Student: The target is a protein-tyrosine-phosphatase from Actinomycetota: MPISVLFVCMGNHCRSPAAQAVAQHEAAKQGFHHVVFDSAGTTGHHRGDHPHPLAAAEGARRGYRVNHIGRLIHPDDFARFDLIVAMDSYNIDDLRRLGGSIDQRGGFYRTVEPEQLQLLRRWDPYGMPGDEEIADPWGKGPAAYREMFDVIERCIPPMVEHLAWLMSETV

The starting nanobody is: QLQLVESGGGLVQAGGSMRLSCAASGSIIDSKMGWHRQAPGKQRELVAAIVRSSTVYDDSVKGRFTISRDNTKNTVYLQMNSLKVEDTAVYYCARYEILPEPYMYWGQGTQVTVSS

Predicted complex (target, then binder):
């Protein structure tokens, strides 16, 4: 069974679609095919929208197809995805609230395995306590989108390596 | 709970080499690990960090220092080549935690002194 990963940001418009695109590209590059990626937002403001034009443009400049149509996170996502990867602490807070509801209902310590909910920058070698978020680039121009991709590109390769390692230990 | 113990520091002449070791009391395979240093009168600063196979280095040590790890020994290394007087500092091993709350585990430090 493939490992399933959901990237989450507020709008599913800039950061999480970019992370998804980079992750799909990197997994293919590493020859790791037993993985599926998706993304979702904690709000519905961009439901049904194409990714932000600056995210799509910077992605294209780097060779990524950033084309995920925005969607709101669904309660079933906590059962469908092995790993849920957030961009910042606000995303984490929202996910913990929703995940706590699932945990209370299911009573499963396995559904709250400590690593199901992660912050993407945990895989950034530059990330440190107090500096482990990916800033929302919305409204900040092309340079903010370049920085967003620079950070995502630091995080994704070690994340994919981690996923491949998990498959080798659990399969 | 988690313990980090540095070793390998000491006195070395400029241009020399030294390898620092950091033994962890538990598994480090899933951990982001790093080396920081603190020179007299200065703030502690990042030297190098590693997560899985990905590494980063401070610009002042890039090309001269190499971070690595041995997961079977739960040990992180810092190979320091072409040492300069400016590299004189206490070197600290670190493990970074992000969730459930951000914090850093620190070792006790090991002194590196580079003489001219």
């Amino acid at each position: 069974m493939p490992i399933s990963v959901l990237f989450v940001c507020m709008g599913n418009h800039c950061r999480s679609p970019a992370a998804q695109a980079v992750a799909q590209h990197e997994a293919a590059k590493q020859g790791f095919h037993h993985v599926v990626f998706d993304s979702a937002g904690t709000t519905g403001h961009h439901r049904g929208d194409h990714p932000h034009p600056l995210a799509a443009a910077e992605g294209a400049r780097r060779g990524y197809r950033v084309n995920h149509i925005g969607r709101l996170i669904h309660p079933d996502d906590f059962a469908r995805f092995d790993l849920i990867v957030a961009m910042d602490s606000y995303n984490i807070d929202d996910l913990r609230r929703l995940g706590g509801s699932i945990d209370q209902r299911g009573g499963f310590y396995r559904t709250v395995e400590p690593e199901q909910l992660q912050l993407l920058r945990r895989w950034d070698p530059y990330g440190m306590p107090g500096d482990e978020e990916i800033a929302d680039p919305w409204g900040k121009g092309p340079a903010a989108y370049r920085e967003m991709f620079d950070v995502i590109e630091r995080c994704i390769p070690p994340m994919v390596e981690h996923l491949a390692w998990l498959m080798s230990e659990t399969v | 709970q988690l313990q980090l113990v540095e070793s390998g520091g000491g006195l070395v002449q400029a241009g020399g080499s030294m390898r620092l070791s950091c033994a962890a009391s538990g598994s480090i395979i899933d951990s982001k690990m790093g080396w920081h240093r603190q020179a007299p009168g200065k703030q502690r600063e990042l030297v190098a960090a590693i997560v899985r196979s990905s590494t980063v280095y401070d610009d002042s040590v890039k090309g001269r220092f190499t971070i690595s790890r041995d997961n079977t020994k739960n040990t992180v290394y810092l190979q320091m080549n072409s040492l300069k007087v400016e590299d004189t500092a206490v070197y600290y091993c670190a493990r970074y935690e992000i969730l459930p709350e951000p914090y850093m585990y620190w070792g006790q430090g090991t002194q590196v002194t580079v003489s001219s």

Tutor: Every structure and effect on binding here is a model's prediction, presumably reasonable but not measured.

Student: The first round is Y103E, in the binder's CDR3, where the tyrosine only grazes target P129. What happens?

Tutor: Predicted binding is about the same. Glutamate also just brushes P129, so the position seems peripheral. The start remains our reference, the best design so far, on which each mutation is made.

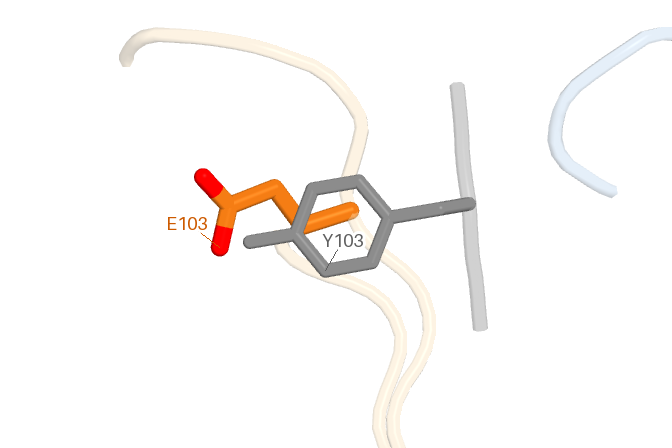
Y103E, with no target residue near enough to draw; close-ups show old side chains gray, new ones orange and target residues blue. These views use one predicted model apiece and draw its polar contacts as dashes; only those that persist from model to model count as bonds in the text.

Student: And S53Y, in CDR2? The serine hydrogen-bonds to target E161 through both backbone and side chain.

Tutor: It comes out far behind in the prediction. The binder cannot be placed reliably, so its contacts are unknown. The ring may be too bulky for this spot.

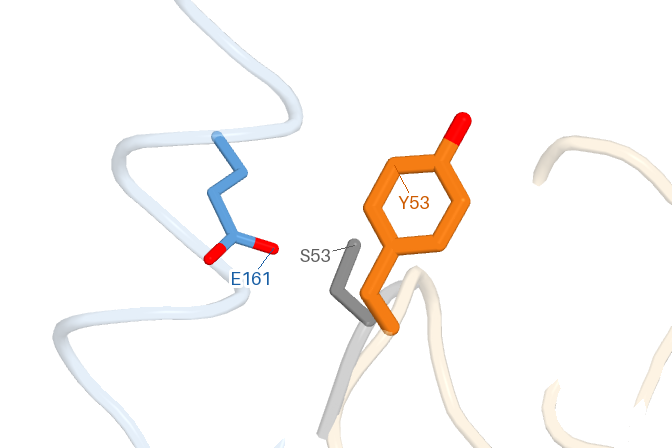
S53Y, shown with target E161.

Student: What if S53Q replaces that same partner of target E161?

Tutor: That is expected to reduce affinity. Glutamine keeps the backbone bond and rests against E161, but the side-chain bond disappears. Serine's short hydroxyl probably has just the reach for that carboxylate.

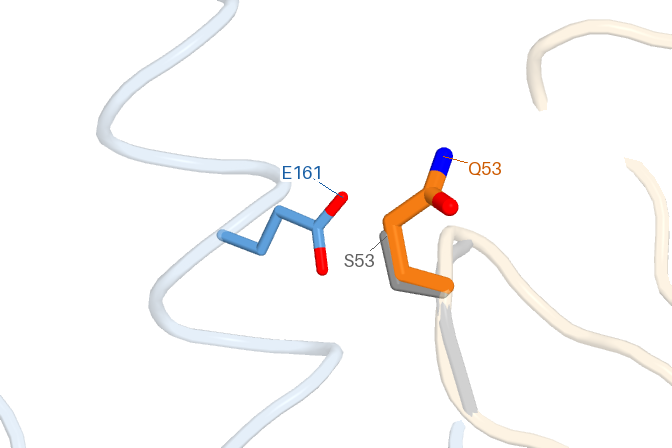
S53Q beside target E161.

Student: In CDR3, L99 lies against target Q118. How does L99F fare?

Tutor: It is predicted to boost binding and becomes the reference. Phenylalanine contacts target I92, L117 and L119 as well as Q118, so the larger ring likely buries more hydrophobic surface.

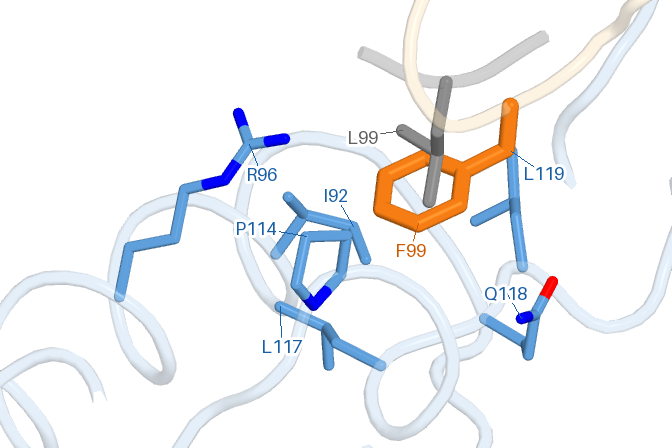
L99F among target I92, L117, Q118 and L119.

Student: V51Q changes a CDR2 valine nestled among target W123, P125 and P158. What follows?

Tutor: Predicted binding falls sharply, and no dependable pose emerges. A polar amide is presumably a poor match for those nonpolar rings.

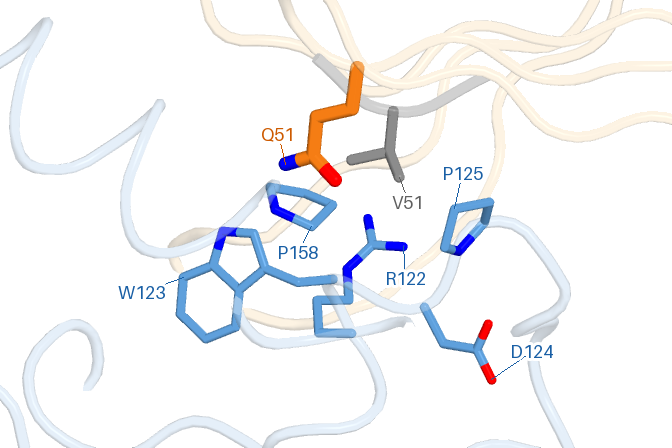
V51Q with target W123, P125 and P158.

Student: Its neighbor R52 touches target P158, E161, H162 and W165, and hydrogen-bonds to H162. What about R52M?

Tutor: It comes out ahead in the prediction and joins L99F in the reference. Methionine still touches P158, E161 and H162, without the hydrogen bond or W165 contact, while binder D30 now meets H162. A flexible, nonpolar chain may fit this helix face better.

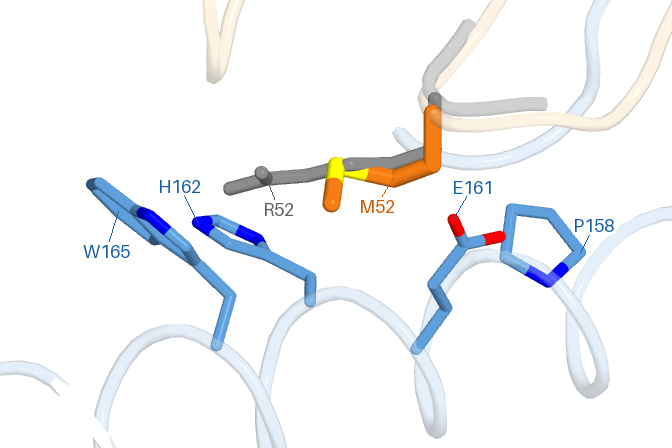
R52M against target P158, E161, H162 and W165.

Student: In CDR3, I98 now contacts target R122, M128 and E132. Does I98T matter?

Tutor: The prediction hardly moves, so isoleucine stays. Threonine retains R122 and E132 but loses M128, a contact that seems dispensable in this pose.

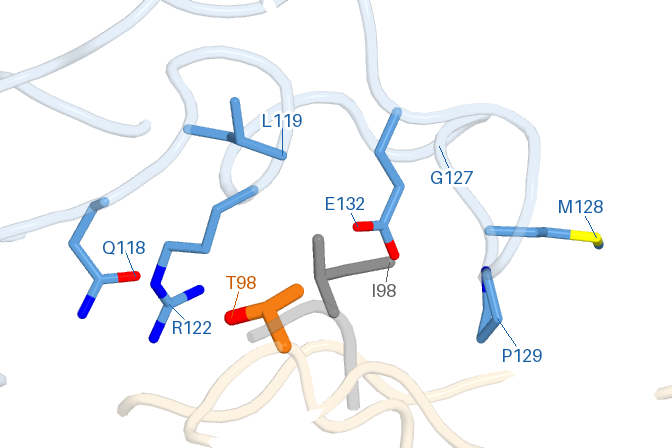
I98T near target R122, M128 and E132.

Student: Y103V returns to the binder tyrosine that skims target P129. And the result?

Tutor: Expected affinity is essentially unchanged, and the reference stands. Valine skims P129 too, again suggesting a position on the fringe.

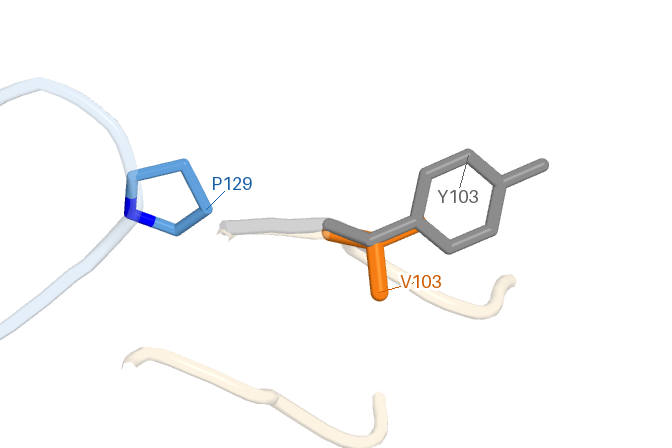
Y103V beside target P129.

Student: What does M52Q do, where the methionine lies along target P158, E161 and H162?

Tutor: It is predicted to diminish binding, so methionine is kept. Glutamine touches the same residues, so the contacts alone don't explain it. With both arginine and glutamine trailing methionine, nonpolar character is plausibly what helps.

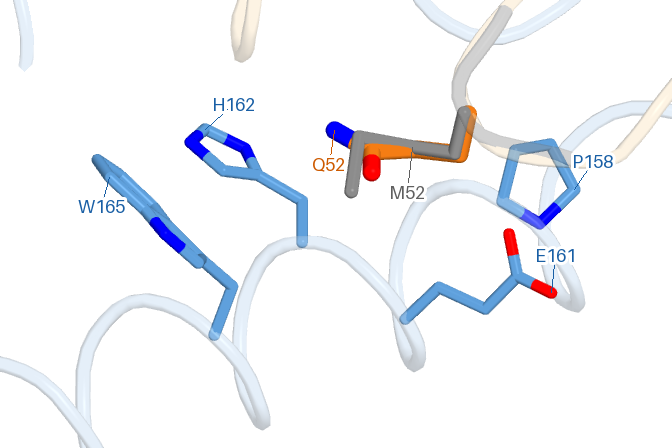
M52Q with target P158, E161 and H162.

Student: In CDR1, K32 hydrogen-bonds to the target backbone at R121, D124 and G127. How about K32W?

Tutor: The prediction puts it behind the reference. Tryptophan bonds instead to the backbone of target P125 and leans on P125 and M128. Its ring NH probably cannot replace a charged amine gripping several carbonyls.

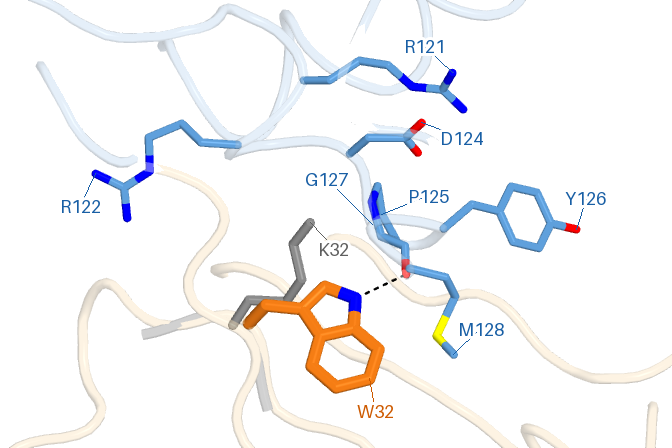
K32W with target R121, D124, P125, G127 and M128.

Student: Also in CDR1, I29 rests on target W165. What comes of I29F?

Tutor: It is level in the prediction and is not carried forward. Phenylalanine rests on the same tryptophan, apparently gaining little from being aromatic.

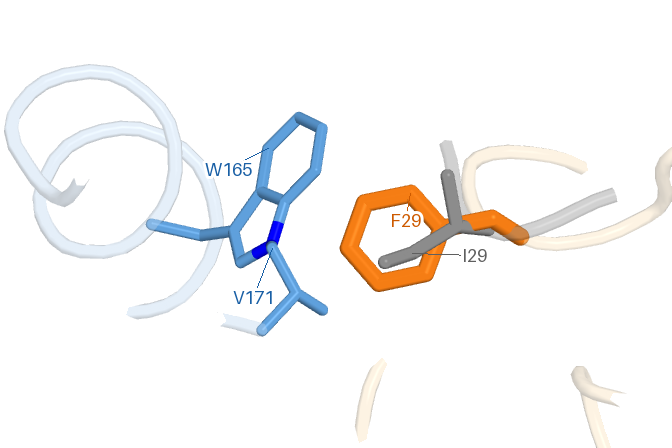
I29F near target W165 and V171.

Student: P100G replaces a CDR3 proline that only just reaches target R96. How does this round go?

Tutor: It is expected to enhance affinity, and enters the reference alongside L99F and R52M. The glycine backbone hydrogen-bonds to target R122. Binder Y96 also gains a bond to R122, and binder D30 one to target H162. Removing the rigid proline may let the loop settle differently, with binder F99 leaving target L117.

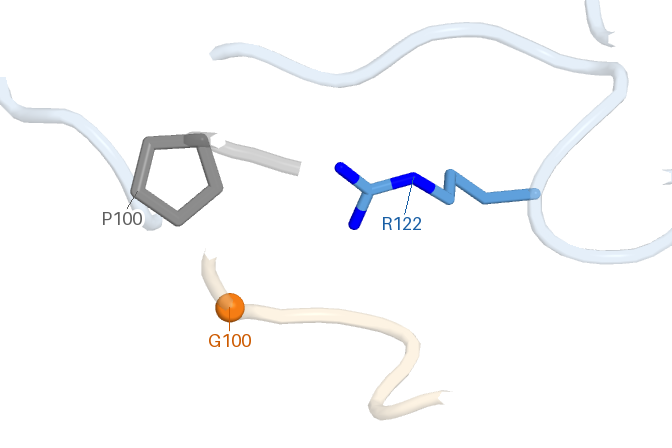
P100G beside target R122.

Student: Back at the binder valine among target W123, P125 and P158, what does V51I do?

Tutor: Modelled binding holds steady, and valine stays. Isoleucine meets the same residues, so the patch seems to accept a slightly larger hydrophobic group.

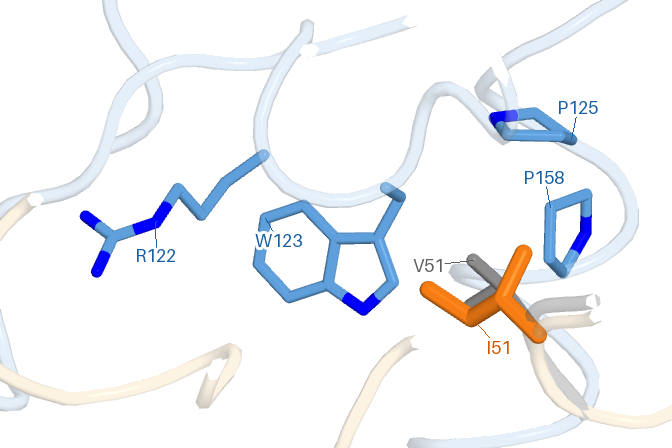
V51I among target W123, P125 and P158.

Student: And V56A, trimming a CDR2 side chain that touches target P125 and Y126?

Tutor: No real change is predicted, so the reference holds. Alanine keeps both contacts, although binder L46 loses target Y126 and binder A49 loses target P125. Valine's extra bulk appears unnecessary.

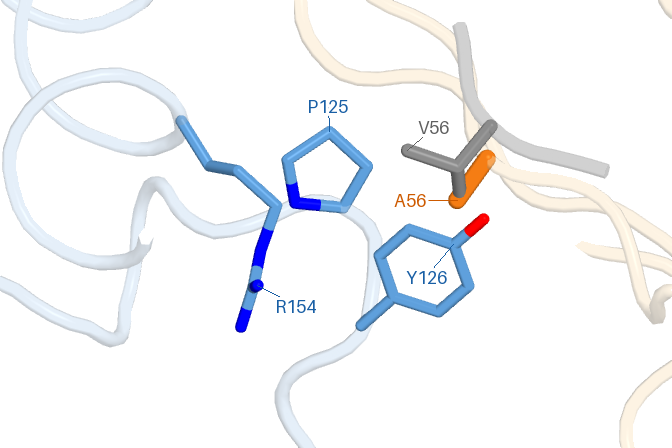
V56A with target P125, Y126 and R154.

Student: Binder I98 now makes backbone hydrogen bonds to target Q118 and R122 and sits against W123 and H162. What does I98T do in this setting?

Tutor: This time it is expected to reduce affinity, and isoleucine is retained. The pose shifts, with threonine touching target L119 and hydrogen-bonding to target E132. After P100G, isoleucine seems to occupy a more hydrophobic site, which could explain why a once neutral mutation now carries a cost.

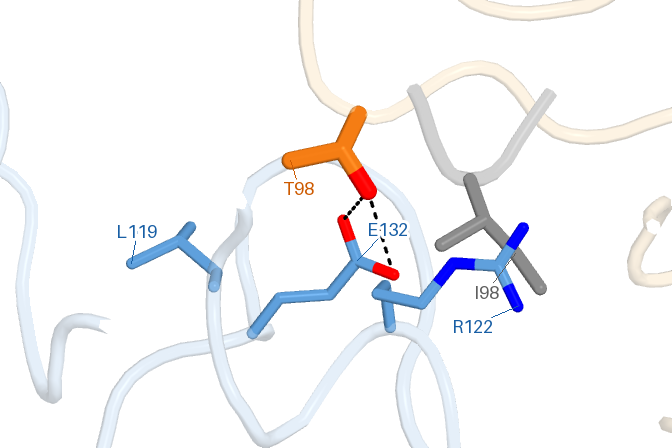
I98T with target L119, R122 and E132.

Student: Binder K32 currently bonds to the target backbone at D124 and G127 and touches P125. What about K32R?

Tutor: The two are about even in the prediction, so lysine stays. Arginine lies against P125 and bonds to its backbone. Tryptophan also makes such a bond yet falls behind, suggesting that positive charge matters more than the exact partners.

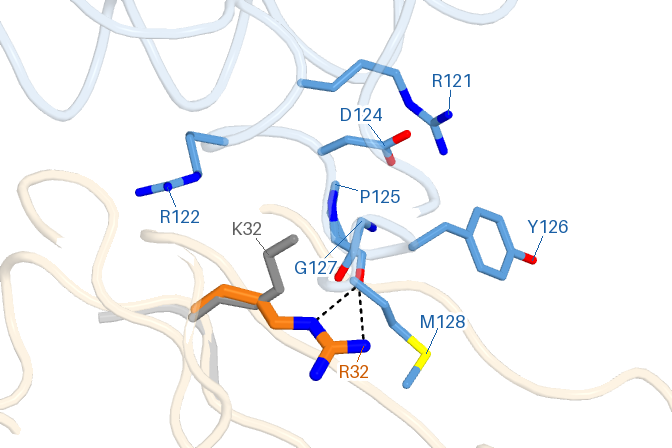
K32R near target D124, P125 and G127.

Student: A49V enlarges a CDR2 alanine in contact with target P125. What is the effect?

Tutor: Predicted affinity stays much the same, and so alanine remains. Valine still touches P125, while contacts gained and lost nearby may cancel out.

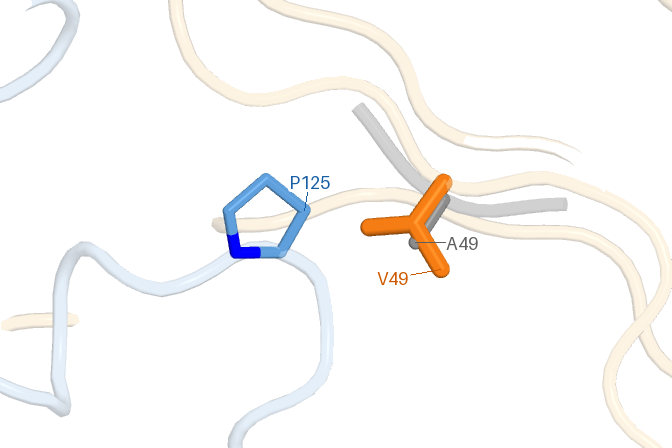
A49V beside target P125.

Student: Which design is best overall?

Tutor: L99F+R52M+P100G, which comes out far ahead of the start in the prediction, with a confidently modelled interface: QLQLVESGGGLVQAGGSMRLSCAASGSIIDSKMGWHRQAPGKQRELVAAIVMSSTVYDDSVKGRFTISRDNTKNTVYLQMNSLKVEDTAVYYCARYEIFGEPYMYWGQGTQVTVSS

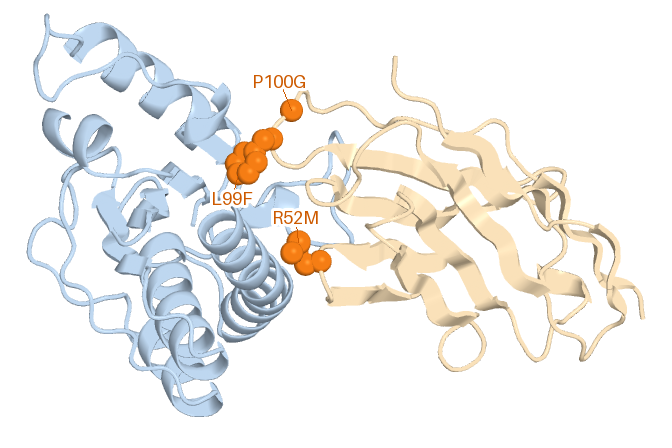
The final complex, with the target pale blue, the binder pale orange and L99F+R52M+P100G as orange spheres.

Student: So what does this target want from a binder?

Tutor: In CDR2, the predictions favor valine or isoleucine at 51 against target W123, P125 and P158, methionine at 52 along the helix bearing target H162, and a small serine at 53 bonding to target E161. In CDR1, they favor a positive residue at 32, facing the target loop around P125.

In CDR3, they favor isoleucine at 98, phenylalanine at 99 and glycine at 100. In the final model, the loop's backbone bonds to target R122, and the phenylalanine has moved to target L83, E115, W123 and H162.

Binder positions 29, 49, 56 and 103 tolerate the mutations tried. The predictions argue against glutamine at 51 or 52, larger residues at 53, tryptophan at 32 and, once glycine is at 100, threonine at 98.